Interviewer: The target is an Smr domain-containing protein from Oscillospiraceae: MKAITRELNLELGRPTADEALRRLEAELEAARHMNTPLLKLIHGYGSSGKGGRIRTASRKYLLAQQEKGRIAAVVPGERFTIFDETTRRALQQYPHLRQDRDLERENMGVTFVFMRRF

The starting binder is a nanobody, numbered sequentially along its chain: QVQLVESGGGLVQAGGSLRLSCAASGFTLSDDLVYWYRQAPGKEREWVAAINYRKGRTRYADSVKGRFTISRDNAKNTVYLQMNSLKPEDTAVYYCNVLALPPRGPREEYWGQGTQVTVSA

How does it sit?

Designer: All structures and outcomes here are computed by a model, with nothing measured. CDR3 lies along the target's Arg98, Gln99, Arg101 and Arg105. CDR1 and CDR2 cover target Ile82, Phe83, Leu103 and Glu104, and binder Arg57 forms a salt bridge with target Glu106.

Interviewer: The first trial mutates the binder with Asp31Val, Tyr35His and Pro106Gly. In CDR1, Asp31 grazes target Arg105 and Tyr35 rests on target Ile82, while Pro106 in CDR3 meets target Gln99. What happens?

Designer: The calculation strongly disfavors the set and finds no reliable pose. Lost packing or a looser CDR3 could be responsible, but the three effects cannot be separated.

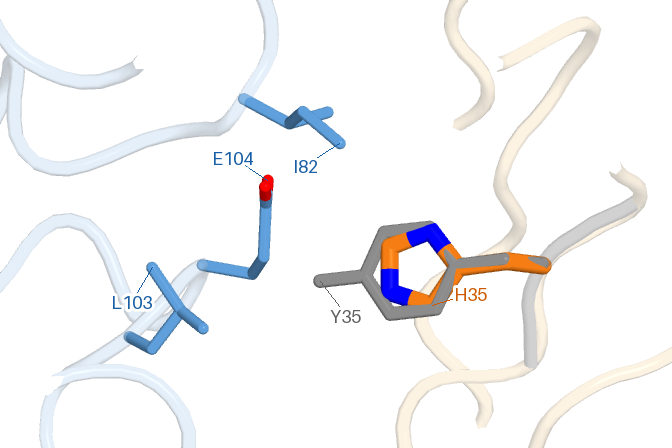
Tyr35His overlaid on the earlier pose near target Ile82, Leu103 and Glu104, with the old side chain gray, the new one orange and target residues blue. Each close-up shows one of several predicted models, with close polar atoms joined by dashes; the description keeps to bonds found in a majority of the models.

Interviewer: What about Gly105Tyr alone? This CDR3 glycine hydrogen-bonds through its backbone to target Arg101.

Designer: It is predicted to be highly deleterious, leaving no convincing placement. The loop may need glycine's backbone freedom, or lack room for a ring.

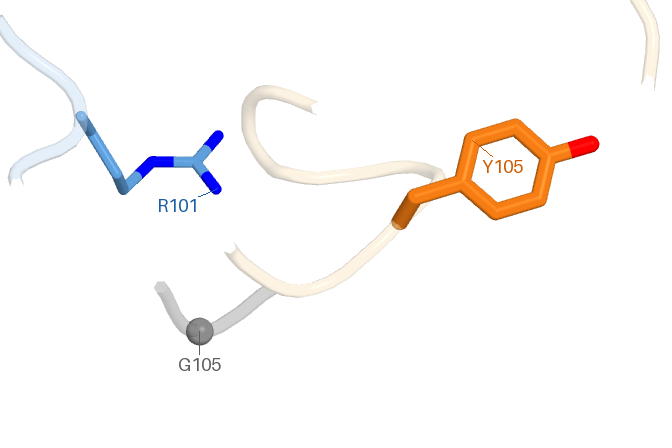
Gly105Tyr overlaid on the earlier pose beside target Arg101.

Interviewer: Next come Val34Met, Leu101Phe and Arg104Gly. Val34 has no steady contact, Leu101 lies against target Arg101 and Arg105, and Arg104 brushes target Arg101.

Designer: This variant scores far below the starting design and has no dependable pose. Phenylalanine may fit poorly against the two arginines, though either companion mutation could be at fault.

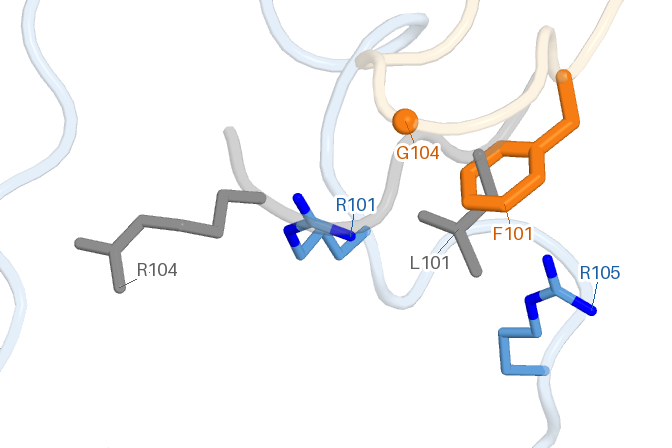
Leu101Phe and Arg104Gly with target Arg101 and Arg105.

Interviewer: And Ala50Met, Asn97Asp and Arg104Ser? Ala50 in CDR2 makes no lasting contact, Asn97 in CDR3 hydrogen-bonds to target Arg98, and Arg104 only skims target Arg101.

Designer: Together they are expected to enhance affinity, and this becomes the current lead. Asp97 forms a salt bridge with target Arg98, Met50 packs against target Ile82 and Glu104, and Ser104 stays peripheral. Binder Asn52 gains a hydrogen bond to the target's Glu104 backbone, and binder Arg59 reaches target Ile82 and Arg88. Charge pairing and extra packing are both plausible causes.

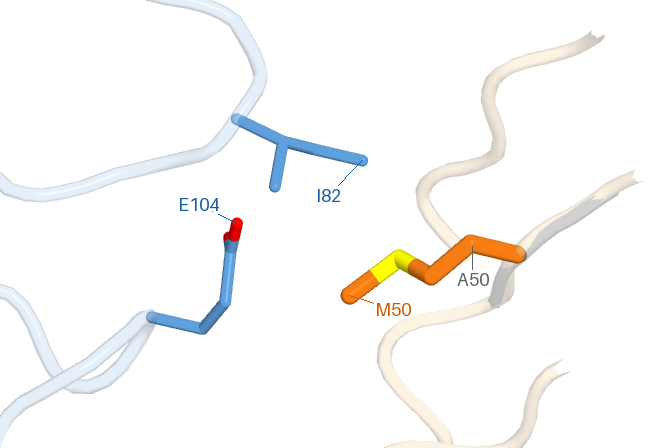
Ala50Met near target Ile82 and Glu104, with the old binder overlaid on the new pose.

Interviewer: Suppose that lead takes Pro102Val, Pro103Leu and Pro106Ser. The first two prolines make backbone hydrogen bonds to target Arg101, and the third contacts target Gln99.

Designer: The change is predicted to be severely damaging, with no credible pose. Prolines restrict the backbone, so removing three probably costs CDR3 the shape that presents those bonds.

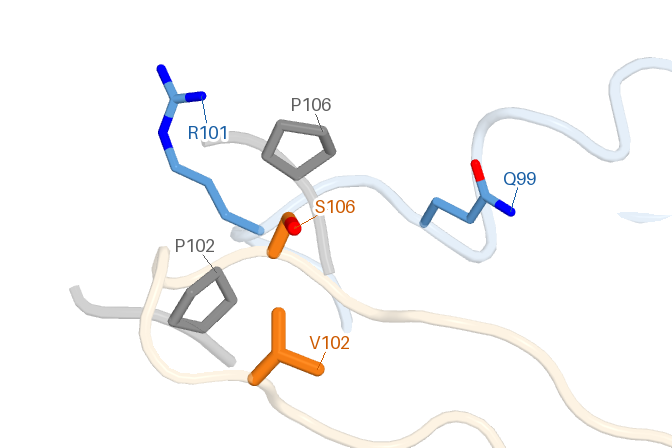
Pro106Ser and Pro102Val with target Gln99 and Arg101.

Interviewer: How do Leu99Met, Leu101Ile and Pro102Phe fare? Leu99 rests on target Arg98 and Gln99, Leu101 on target Arg101 and Arg105, and Pro102 bonds to target Arg101.

Designer: They score far below the current lead. Yet all three positions keep their contacts. Binder Asn52 loses its bond to target Glu104, while binder Arg107 gains one to the target's Asp100 backbone. That exchange hardly explains so large a drop.

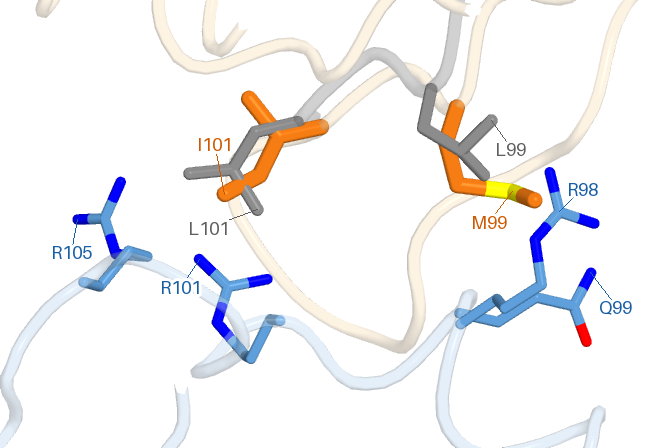
Leu99Met and Leu101Ile with target Arg98, Gln99, Arg101 and Arg105.

Interviewer: Take Glu109Asp by itself, shortening a CDR3 side chain that forms a salt bridge with target Arg98.

Designer: It is expected to reduce affinity sharply. The bridge survives and binder Met50 picks up target Phe83, but binder Arg107 loses a backbone bond to target Gln99, and binder Arg59 leaves target Arg88. In this setting, the shorter acid may shift the binder to keep its partner.

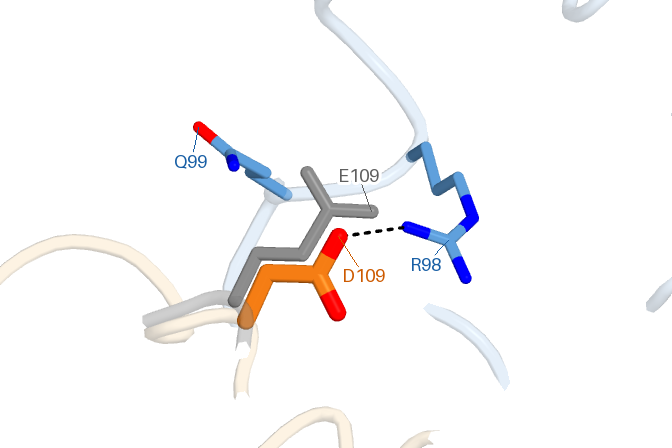
Glu109Asp with target Arg98 and Gln99.

Interviewer: What of Met50Ala, Pro102Thr and Gly105Asp? Met50 touches target Ile82 and Glu104, and the other two make backbone bonds to target Arg101.

Designer: They are heavily disfavored by the calculation, and no clear pose emerges. I suspect the altered CDR3 backbone, since Gly105Tyr alone also loses the pose, but nothing is isolated here.

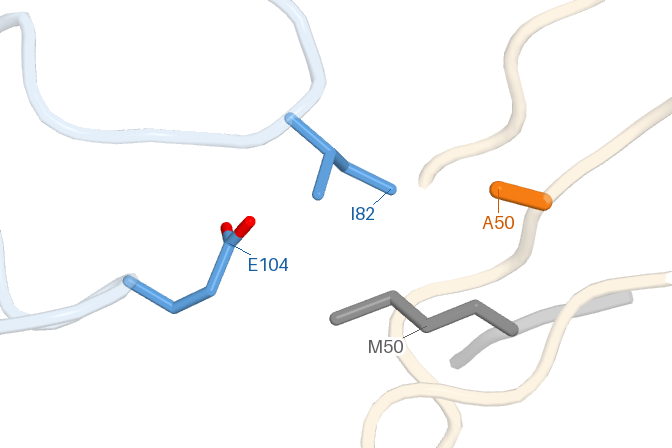
Met50Ala with target Ile82 and Glu104.

Interviewer: Now Thr58Ser, Arg59Tyr and Asp97Met. In CDR2, Thr58 grazes target Phe83, and Arg59 contacts target Ile82, Phe83 and the like-charged Arg88. Asp97 pairs with target Arg98.

Designer: The combination scores below the current lead. Ser58 and Tyr59 keep the same neighbors, but Met97 has no steady partner. Binder Glu109 also loses its bridge to target Arg98, and binder Arg107 a backbone bond to target Gln99. Losing both salt bridges likely outweighs any relief from repulsion.

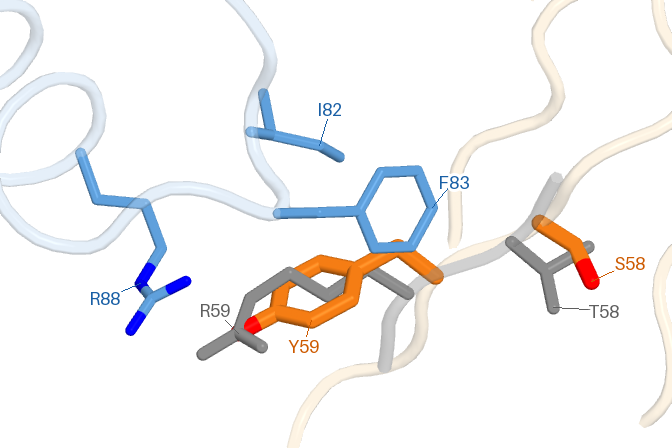
Arg59Tyr and Thr58Ser with target Ile82, Phe83 and Arg88.

Interviewer: Consider Arg57Trp, Asp97Tyr and Leu99Tyr. Arg57 lies on target Phe83 and pairs with target Glu106, Asp97 pairs with target Arg98, and Leu99 contacts target Arg98 and Gln99.

Designer: These are predicted to be very deleterious, without a trustworthy pose. The aromatic rings remove two charge pairs and may crowd target Arg98.

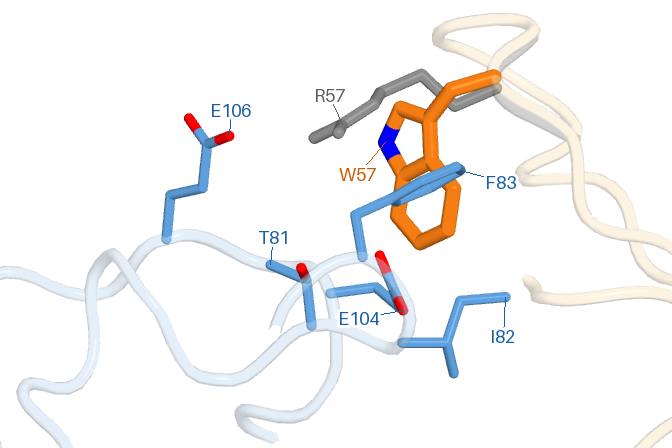
Arg57Trp overlaid on the earlier pose near target Ile82, Phe83, Glu104 and Glu106.

Interviewer: And Thr58Ala alone, where the threonine has only a glancing contact with target Phe83?

Designer: The calculation favors it, so it joins the current lead. Ala58 touches target Phe83 just as lightly, and binder Arg57 loses its bridge to target Glu106. The contacts do not account for the gain.

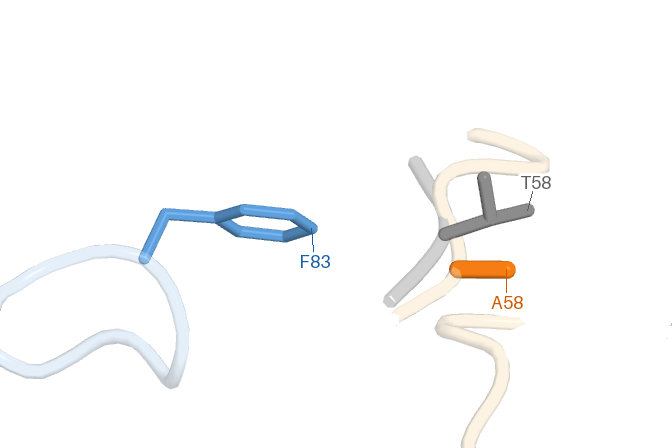
Thr58Ala beside target Phe83.

Interviewer: The next trial has Tyr35Asp, Arg59His and Gly105Ala. Tyr35 now skims target Arg98 and Leu103, Arg59 contacts target Ile82 and Arg88, and Gly105 bonds to target Arg101.

Designer: A large reduction in affinity is expected, and the placement is unreliable. Even a methyl group may be too much at position 105, though the other mutations confound that reading.

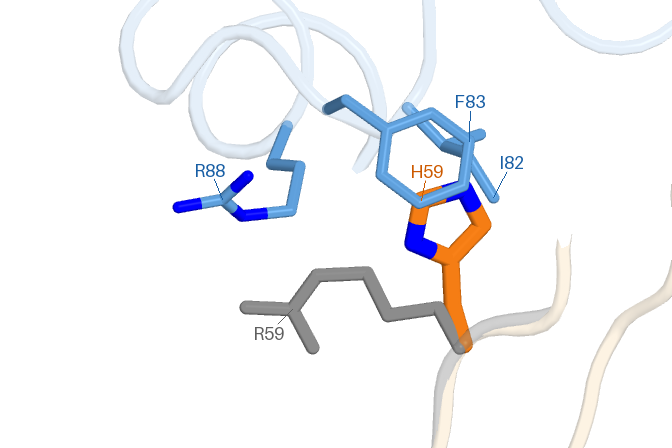
Arg59His overlaid on the earlier pose near target Ile82, Phe83 and Arg88.

Interviewer: How about Asp31Trp, Ala58Trp and Pro106Thr? Asp31 now forms a salt bridge with target Arg105, Ala58 brushes target Phe83, and Pro106 sits against target Gln99.

Designer: The result scores well below the current lead, with no settled pose. The lost charge pair, the added bulk and the missing proline could each contribute.

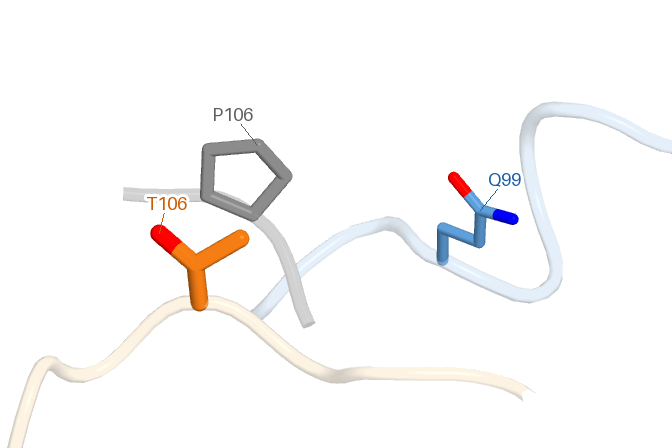
Pro106Thr beside target Gln99.

Interviewer: What does Leu99Tyr do on its own, replacing the leucine against target Arg98 and Gln99?

Designer: It is predicted to be badly damaging, and the model cannot place the binder with confidence. Methionine keeps these contacts in its trial, so the space may suit an aliphatic chain better than a rigid ring.

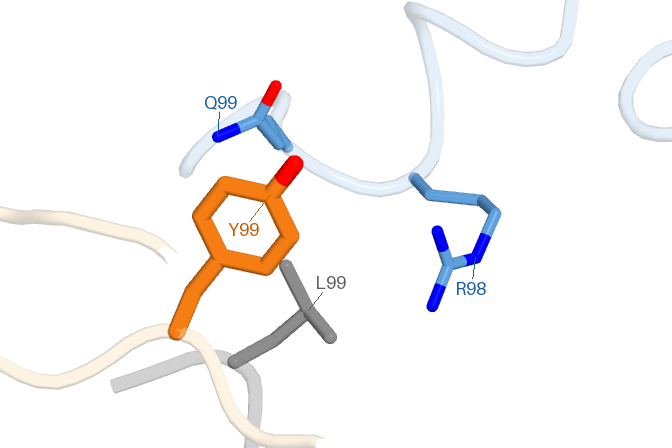
Leu99Tyr overlaid on the earlier pose near target Arg98 and Gln99.

Interviewer: Then Leu33Arg, Tyr35Trp and Ser104Thr. Leu33 in CDR1 packs against target Leu103 and Glu104, Tyr35 lightly touches target Arg98 and Leu103, and Ser104 grazes target Arg101.

Designer: The calculation strongly disfavors them and gives no firm pose. Another positive charge and a larger ring may be unwelcome on this arginine-rich surface.

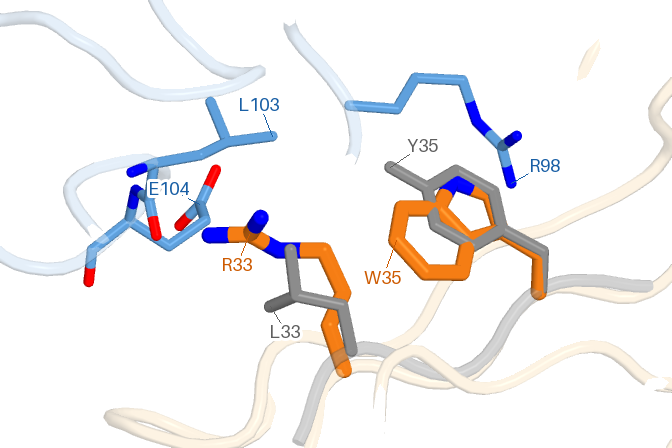
Leu33Arg and Tyr35Trp overlaid on the earlier pose near target Arg98, Leu103 and Glu104.

Interviewer: What about Tyr35Glu, Met50Ala and Glu109Asp? Tyr35 skims target Arg98 and Leu103, Met50 rests on target Ile82 and Glu104, and Glu109 pairs with target Arg98.

Designer: This set is predicted to be advantageous and becomes the current lead. Glu35 adds a salt bridge to target Arg98, Asp109 keeps one, and Ala50 only brushes target Ile82. Binder Leu33 moves from target Leu103 to Ile82, binder Asn52 gains target Phe83, and binder Arg107 gains target Leu103. Binder Arg59 loses packing on target Ile82, and binder Arg107 a backbone bond to target Gln99.

The extra acid is a tempting explanation, but it is never tried alone. Since Glu109Asp by itself is strongly disfavored in an earlier lead, its effect seems to depend on its surroundings.

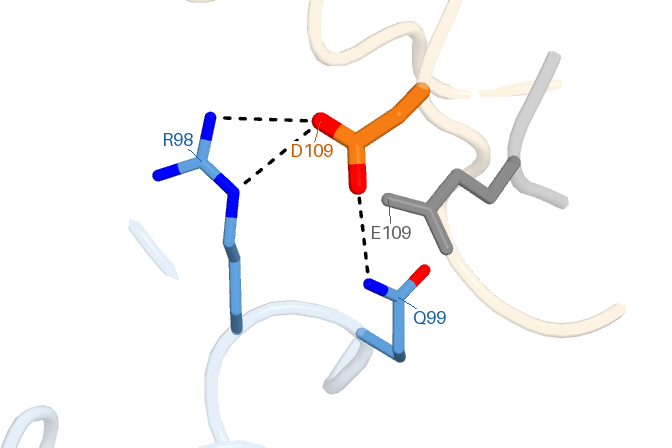
Glu109Asp with target Arg98 and Gln99.

Interviewer: And Ala58Thr, restoring threonine where alanine grazes target Phe83?

Designer: It is predicted to be neutral, so the current lead keeps alanine. Thr58 makes the same slight contact, and binder Leu33 gains packing on target Phe83. Alanine's earlier advantage apparently depends on context too.

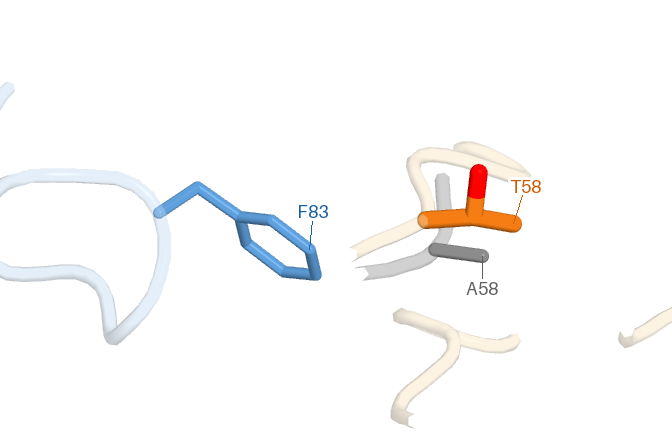
Ala58Thr beside target Phe83.

Interviewer: Which design is best overall?

Designer: The one carrying Tyr35Glu, Thr58Ala, Asn97Asp, Arg104Ser and Glu109Asp, with position 50 back to alanine. It scores far above the start, and its predicted interface is confident.

Its sequence is: QVQLVESGGGLVQAGGSLRLSCAASGFTLSDDLVEWYRQAPGKEREWVAAINYRKGRARYADSVKGRFTISRDNAKNTVYLQMNSLKPEDTAVYYCDVLALPPSGPREDYWGQGTQVTVSA

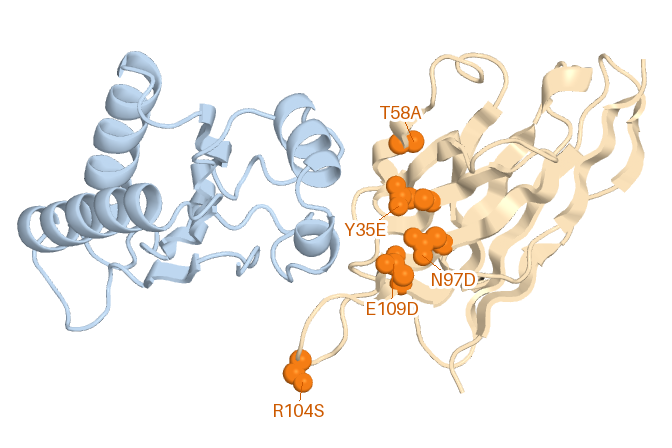
The whole final complex, with the target pale blue, the binder pale orange and side chains that differ from the start as orange spheres.

Interviewer: So what does this target want from a binder?

Designer: The predictions favor acids around target Arg98, supplied by binder Glu35, Asp97 and Asp109. They favor leucines at binder positions 99 and 101, against target Arg98 and against target Arg101 and Arg105, respectively. CDR3 does best keeping Pro102, Pro103 and Gly105, whose backbones bond to target Arg101, while Pro106 and Arg107 meet target Gln99.

The target's Ile82 and Phe83 take packing from binder Leu33, Asn52, Arg57 and Arg59. Its Glu104 takes a hydrogen bond from binder Asn52, and its Glu106 a positive partner in binder Lys55.

The clearest things to avoid are tyrosine at binder position 99 or 105 and shortening Glu109 in isolation. Replacing the CDR3 prolines or removing the acid at 97 also looks unfavorable in the predictions, though that evidence comes only from combined mutations.